# Side-chain chemistry at a helical site on a STAS domain

A binder at this site must cover exposed hydrocarbon while accommodating the polar and charged groups scattered through it. The target is a STAS domain-containing protein from Thiomicrospira, and the binder is an 89-residue minibinder. All structures and effects are computed rather than measured, with each effect obtained by comparing predicted interfaces.

Target sequence: MSSQVTLPENLTIHHINDHFAELKQSILSENENLVFDAGQIDSIDTSGLQMLLALVENLKSREVSFNWQNVNSTLKDNALNIGLVSQLQLQ

Starting binder: SEEEEDKELLKAVSKVLEIFAERAKKGKAKKENVLQFLYFFRDFAEDFVSDDIKDDKDELDEMIDKSEKYSNKEILEKMQEIISKLINQ

Modelled complex:
Amino acid sequence: MSSQVTLPENLTIHHINDHFAELKQSILSENENLVFDAGQIDSIDTSGLQMLLALVENLKSREVSFNWQNVNSTLKDNALNIGLVSQLQLQ
Amino acid sequence: SEEEEDKELLKAVSKVLEIFAERAKKGKAKKENVLQFLYFFRDFAEDFVSDDIKDDKDELDEMIDKSEKYSNKEILEKMQEIISKLINQ
Repeated sequence: MSSQVTLPENLTIHHINDHFAELKQSILSENENLVFDAGQIDSIDTSGLQMLLALVENLKSREVSFNWQNVNSTLKDNALNIGLVSQLQLQ
Repeated sequence: SEEEEDKELLKAVSKVLEIFAERAKKGKAKKENVLQFLYFFRDFAEDFVSDDIKDDKDELDEMIDKSEKYSNKEILEKMQEIISKLINQ
């Protein structure tokens, strides 16, 4: 069984602390598998990518497997620009 | 437990700091990206504040206020020092 976490439309510094509070609760309860749904992401900046990396590193440290669905160019291009594609496991 | 979850989250943030600290040593960390993380980190660390880190938090506030006085490496290293204390308390 896997849980899906839908990422919000705006992962930017103006919203990131509120999003982090909500998203960390969603992932901290998961012990097995998690799917990040990136299909709604419309904007993302450096703070958003750093937040995603903190969430991913938490999952890795707890040996919770995860994968991405609906990765769009907004997420992928910004992850490339900051050099985080490998660490976030985006393809 | 909540305490174990907090420790795992702190360790995750520490790993993110290691990534960007390594980039700063190579001259590849943009100041604006480090400052965005510093704002996030200060708010994040507020949930874990104790008497042991009060002076460290004041130093973060100074780095935010006078960020041009500090290198990316100095800012990242200070955050790494604080997160290490938070993990070990």

Binder helix 1 runs from target Leu28 past Ala54 and Glu57 to Ile82, while helix 2 faces target Asn17, Phe20, Thr46 and Gln50. Edits are always in the binder, and each mutant is compared with the parent sequence, the best design up to that point.

## The contact face of helix 1

Leu9 to Phe with Ala12 to Leu ranks far lower. In the parent sequence, Leu9 lies against target Phe20 and Lys24, and Ala12 against target Glu57 and Asn58. The mutant has no reliable binding pose; crowding is plausible, since both side chains grow.

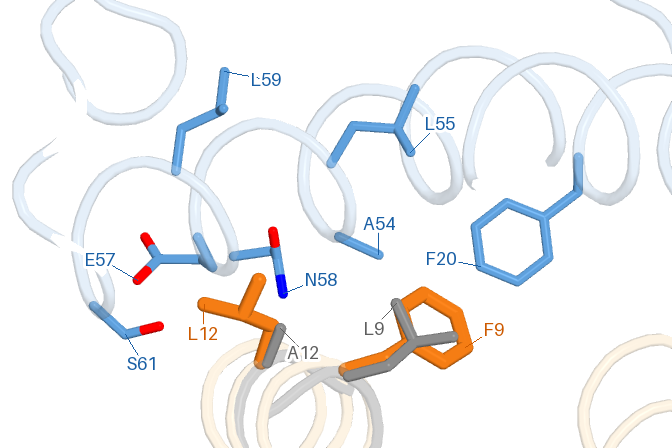
Leu9 to Phe and Ala12 to Leu, overlaid on the parent pose near target Phe20, Glu57 and Asn58, with old side chains gray, new ones orange and target residues blue. The close-ups each come from a single predicted structure, whose polar contacts are dashed; the description keeps to bonds found in a majority of the models.

With Leu9 to Ile and Lys15 to Glu, predicted affinity decreases sharply, and the binder cannot be placed with confidence. Isoleucine branches closer to the backbone, and glutamate puts a negative charge where lysine meets target Glu57. Either could be responsible.

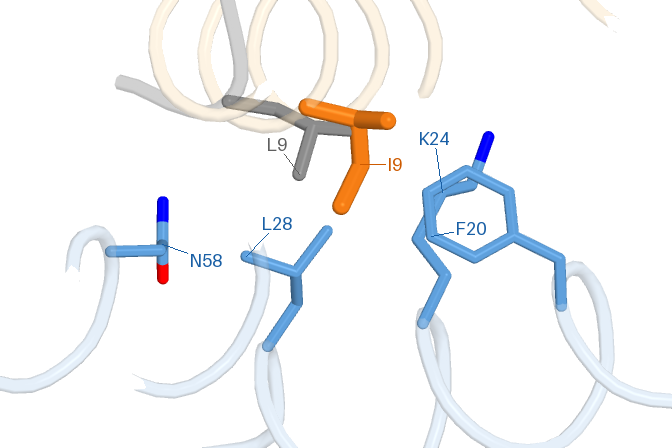
Leu9 to Ile, with target Phe20, Lys24, Leu28 and Asn58.

Glu5 to Gln, Val13 to Pro and Phe37 to Met are together predicted to be strongly deleterious. The original residues touch target Leu28, Ala54 (marginally) and Gln50, respectively. No dependable pose emerges, perhaps because proline disrupts helix 1.

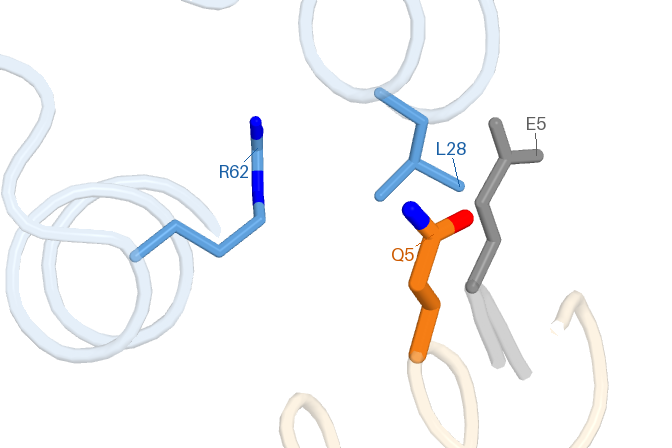
Glu5 to Gln, with target Leu28 and Arg62.

Lys15 to His alone ranks lower. Both side chains rest against target Glu57, so the contacts do not explain the difference, although a mostly neutral histidine may complement the carboxylate less well.

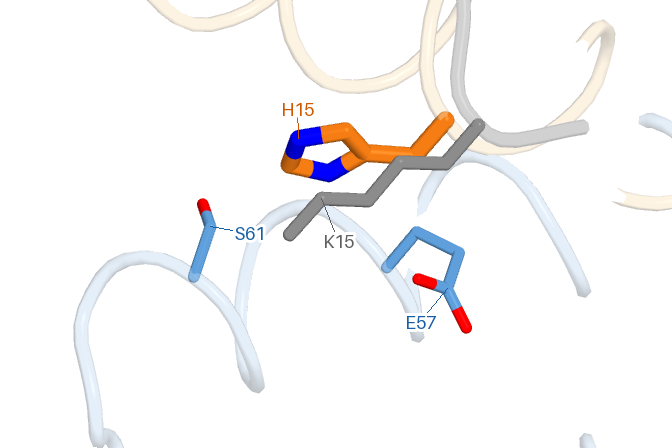
Lys15 to His, with target Glu57 and Ser61.

For Ala12 to Thr, Arg23 to Thr and Gln36 to Asn, the predicted effect is negative and the pose uncertain. Arg23 hydrogen-bonds to the backbone of target Ile82 and Gly83, and Gln36 to that of target Ser47. The shorter replacements may fall short of these partners. The parent sequence remains the starting design.

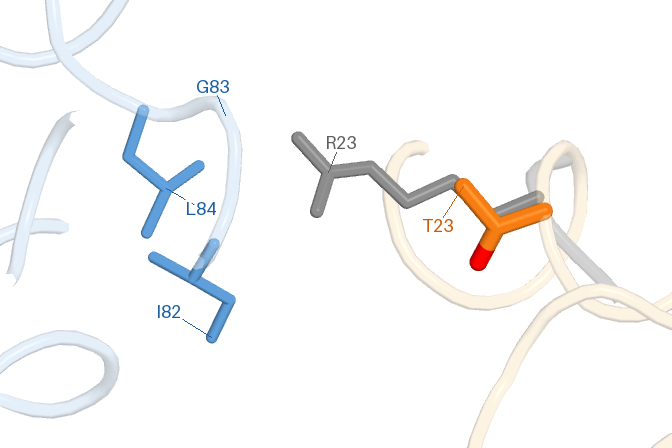
Arg23 to Thr, overlaid on the parent pose beside target Ile82, Gly83 and Leu84.

## The surface around target Thr46 and Gln50

The combination of Ile19 to Met, Gln36 to Tyr and Phe44 to Leu ranks higher and becomes the parent sequence. Residue 19 trades target Gln87 for Leu53 and Glu57. Tyr36 gives up the hydrogen bond but lies across target Ile13, Thr46 and Ser47, while Leu44 still meets target Phe20. Binder Phe40 also reaches target Met51. Broader nonpolar contact may explain the gain, which cannot be assigned to one edit.

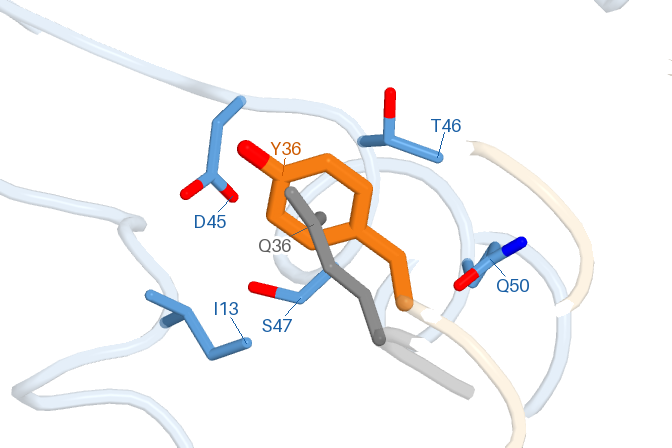
Gln36 to Tyr, with target Ile13, Thr46, Ser47 and Gln50.

Phe37 to Leu is predicted to be beneficial and is kept. The side-chain contact and backbone hydrogen bond with target Gln50 both persist. Leucine may simply fit more comfortably, though the contacts reveal no cause.

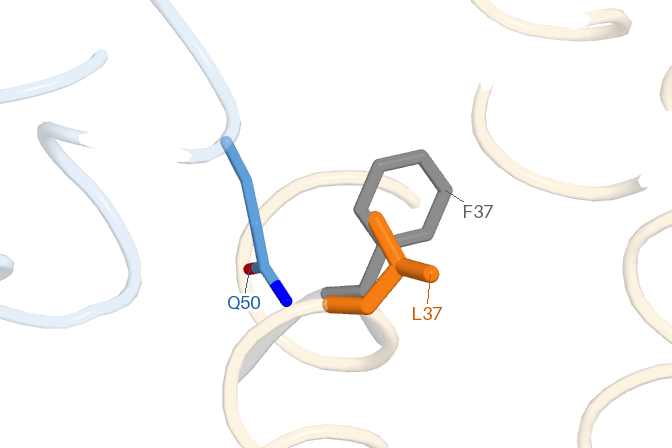
Phe37 to Leu, with target Gln50.

With Asn33 to His, the modelled interface improves, and the edit is carried forward. Histidine loses the hydrogen bond to target Thr46 but still touches Thr46 and Ile82 and keeps the backbone bond with Gln50. Covering this patch may matter more than bonding to the threonine.

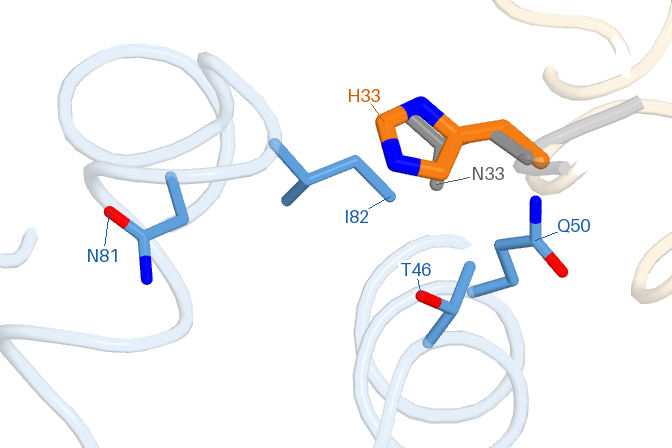
Asn33 to His, with target Thr46, Gln50 and Ile82.

## The middle of the site and the target's Ile82–Gly83 backbone

Leu9 to Lys, Val16 to Leu and Leu37 to Gln together rank much lower, with no credible pose. The edits bring charge beside target Phe20, bulk against target Leu53 and Ala54, and polarity beside target Gln50. Their effects cannot be separated.

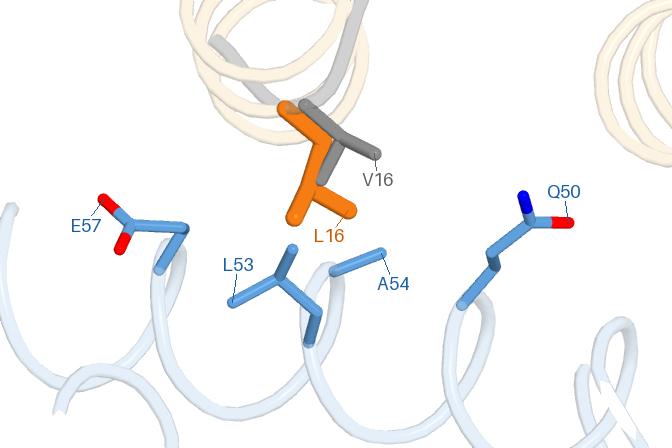
Val16 to Leu, overlaid on the parent pose near target Leu53, Ala54 and Glu57.

Predicted affinity decreases steeply for Arg23 to Gln. The hydrogen bonds to target Ile82 and Gly83 vanish, glutamine finds no lasting partner, and binder Phe20 loses target Ile82. Arginine's reach and hydrogen-bond donors suit backbone carbonyls and probably hold this end of helix 1 in place.

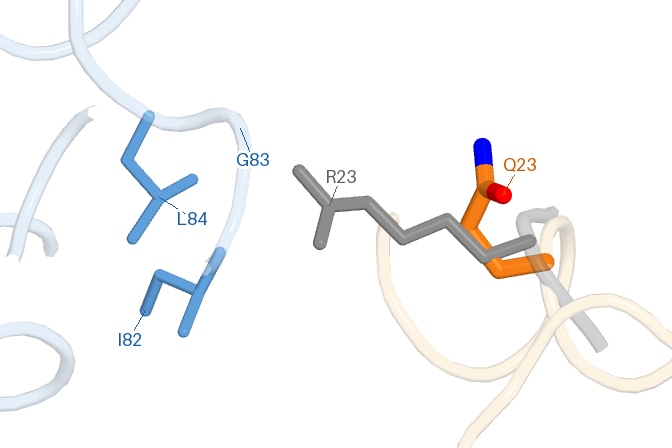
Arg23 to Gln, with target Ile82, Gly83 and Leu84.

Pairing Ala12 to Tyr with Tyr36 to His has a large negative predicted effect and leaves the pose unresolved. A bulky ring replaces the methyl group facing target Glu57 and Asn58, while the ring over target Ile13, Thr46 and Ser47 shrinks. Crowding at position 12 is one possible cause.

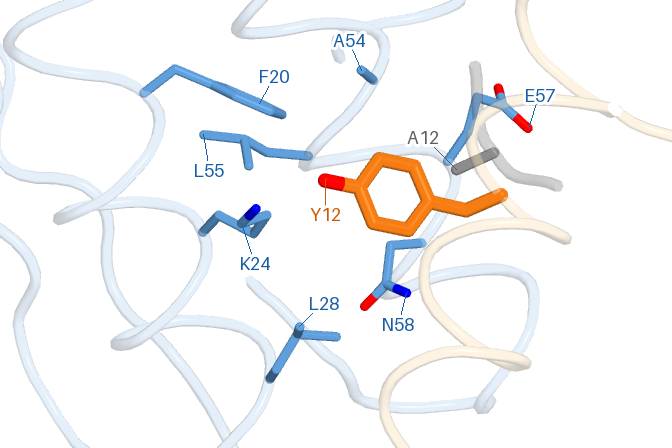
Ala12 to Tyr, with target Ala54, Glu57 and Asn58.

Under Asp6 to Val, Phe20 to Met and Arg23 to His, the modelled interface deteriorates severely, and no trustworthy pose remains. The edits remove the side chains that form a salt bridge with target Lys24, cover target Gln50 and Ile82, and bond to the target backbone. Losing arginine alone could account for this.

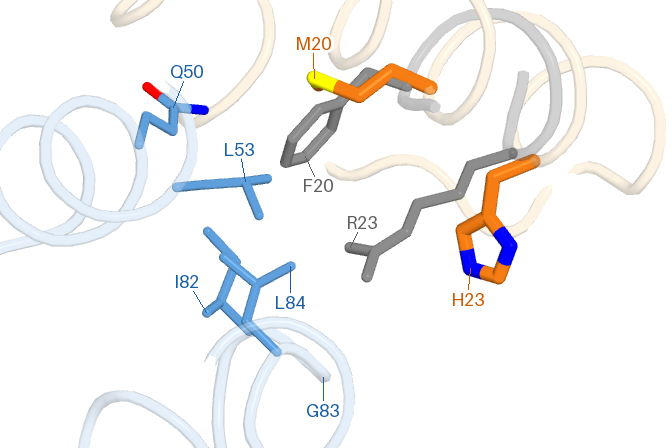
Phe20 to Met and Arg23 to His, overlaid on the parent pose near target Gln50, Ile82 and Gly83.

## Helix 2 and the flanks of the site

Tyr36 to His with Asp43 to Ala ranks higher, giving a new parent sequence. His36 releases target Ile13, stays on Thr46 and Ser47, and gains a backbone hydrogen bond with Ser47. Ala43 loses the hydrogen bond to target Asn17 and only grazes Ile16 and Asn17. Binder Phe40 gains contact with target Ile16, Met51 and Ala54, suggesting that smaller neighbours let it settle deeper.

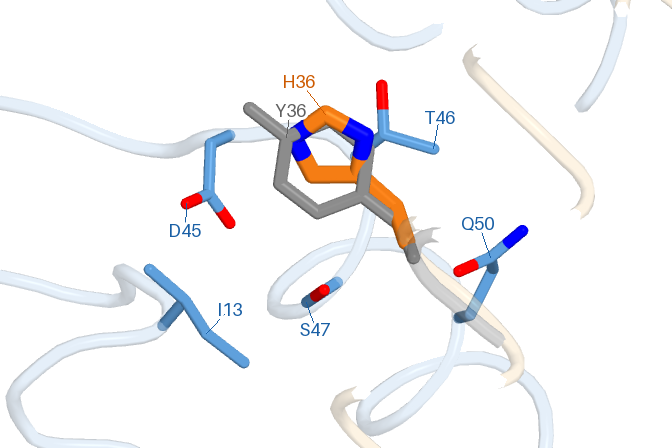
Tyr36 to His, with target Ile13, Thr46 and Ser47.

Met19 to Arg with His33 to Gly is predicted to be highly deleterious. Arg19 leaves target Leu53 and Glu57 to hydrogen-bond with Gln87, while Gly33 hardly reaches target Thr46 and loses Ile82 and Gln50. Binder Leu9 also loses target Phe20. New contacts at binder His36 and Phe40 apparently fail to compensate.

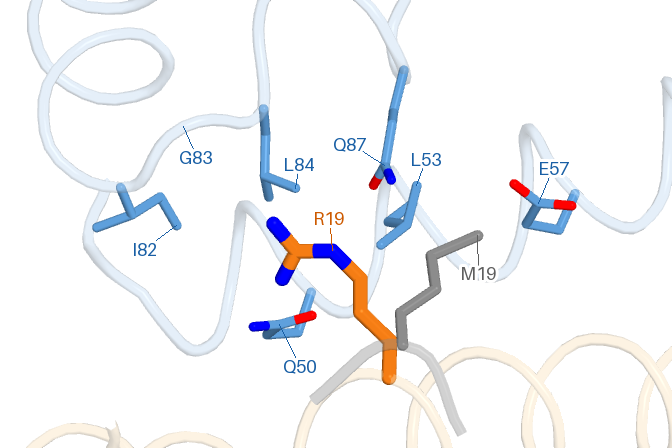
Met19 to Arg, with target Leu53, Glu57 and Gln87.

Leu44 to Phe is predicted to be neutral and is not adopted. Either residue covers target Phe20, suggesting tolerance for both hydrophobic shapes. The salt bridge from binder Asp6 to target Lys24 disappears without evident cost.

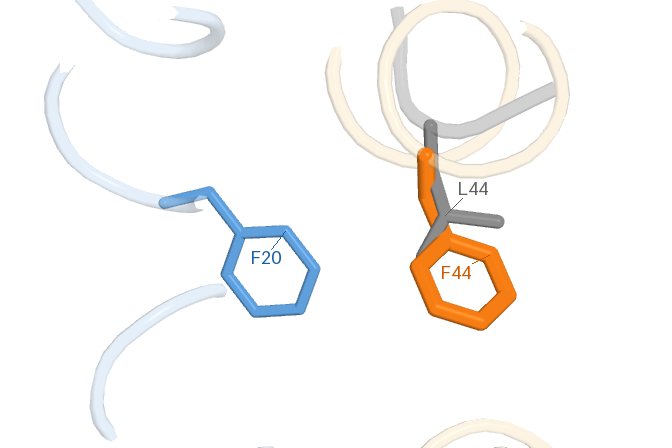
Leu44 to Phe, with target Phe20.

Ala12 to Tyr with Leu37 to Ile ranks far lower. Tyr12 adds contact with target Ala54 and a hydrogen bond to Ser61, but Ile37 scarcely meets target Gln50. The backbone hydrogen bonds of binder residues 33, 36 and 37 are lost. Tyrosine may wedge the binder out of position, though isoleucine could also contribute.

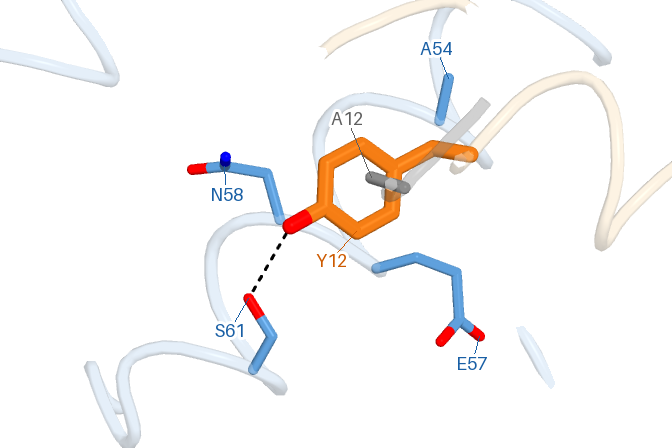
Ala12 to Tyr, with target Ala54, Glu57, Asn58 and Ser61.

For Lys15 to Leu, Arg23 to Glu and Asp47 to Ser, predicted affinity decreases greatly. Residues 15 and 47 make at most marginal contact before and after. Glutamate cannot donate hydrogen bonds to the backbone of target Ile82 and Gly83, and binder Phe20 again loses target Ile82, making position 23 the likeliest cause.

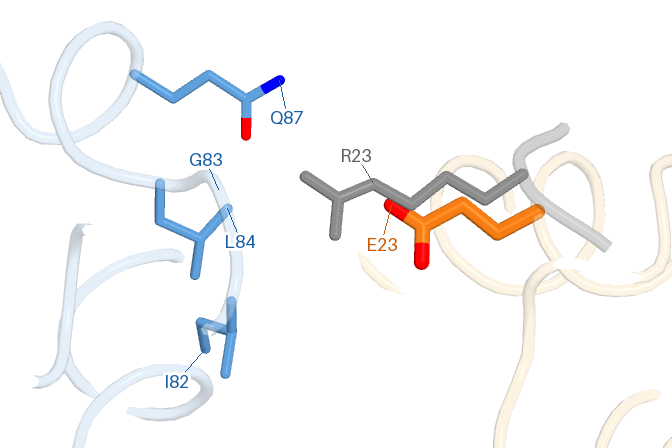
Arg23 to Glu, with target Ile82, Gly83 and Leu84.

With His33 to Gln, Leu35 to Val and Leu44 to Phe, the modelled interface improves, and all are retained. Gln33 releases target Ile82 but keeps Thr46 and the backbone bond with Gln50. Residue 35 has no persistent target contact in either form, and Phe44 stays on target Phe20. Binder Glu8 gains a hydrogen bond to target Ser61, and His36 reaches target Ile13 and Asp45, while the Asp6 salt bridge is lost. Since Phe44 alone is neutral, the other edits probably contribute.

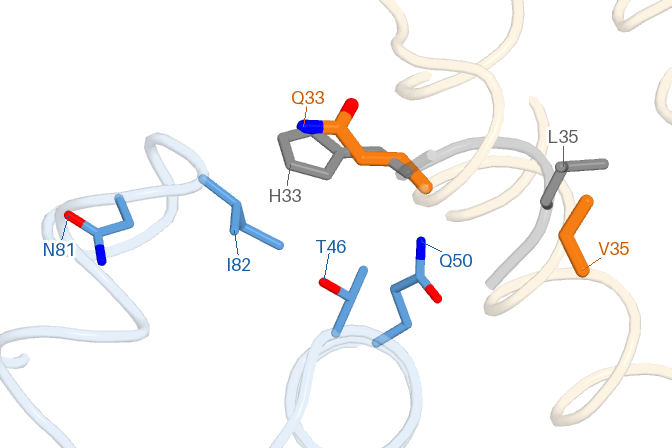
His33 to Gln and Leu35 to Val, with target Thr46, Gln50 and Ile82.

## The assembled interface

This mutant is the best design overall, ranking far above the start with a confidently predicted interface. It differs from the start by Met19, Gln33, Val35, His36, Leu37 and Ala43.

Final binder: SEEEEDKELLKAVSKVLEMFAERAKKGKAKKEQVVHLLYFFRAFAEDFVSDDIKDDKDELDEMIDKSEKYSNKEILEKMQEIISKLINQ

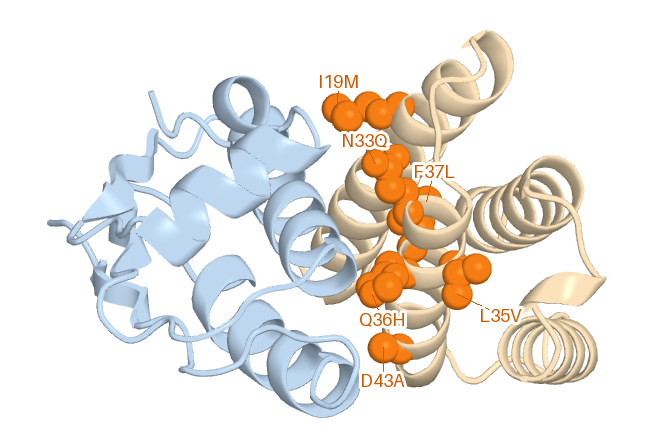
The final complex, with the target pale blue, the binder pale orange and side chains that differ from the start as orange spheres.

The predictions favor a hydrophobic core: binder Phe40 against target Ile16, Phe20, Met51 and Ala54, with Leu9 and either Phe44 or Leu44 around target Phe20. Binder Val16 and Met19 cover target Leu53, and binder Phe20 and Leu37 meet target Gln50. Along the edges, the predictions favor Arg23 for the target's Ile82–Gly83 backbone, Lys15 over histidine near target Glu57, and Gln33 and His36 around target Thr46. Small residues appear to suit positions 12 and 43.

The clearest edit to avoid is replacing Arg23. Larger residues at 12, substitutions of Leu9, glycine at 33 and proline within helix 1 also accompany lower rankings, though only in combination with other edits. An added hydrogen bond is no guarantee of higher predicted affinity when the surrounding packing is disturbed.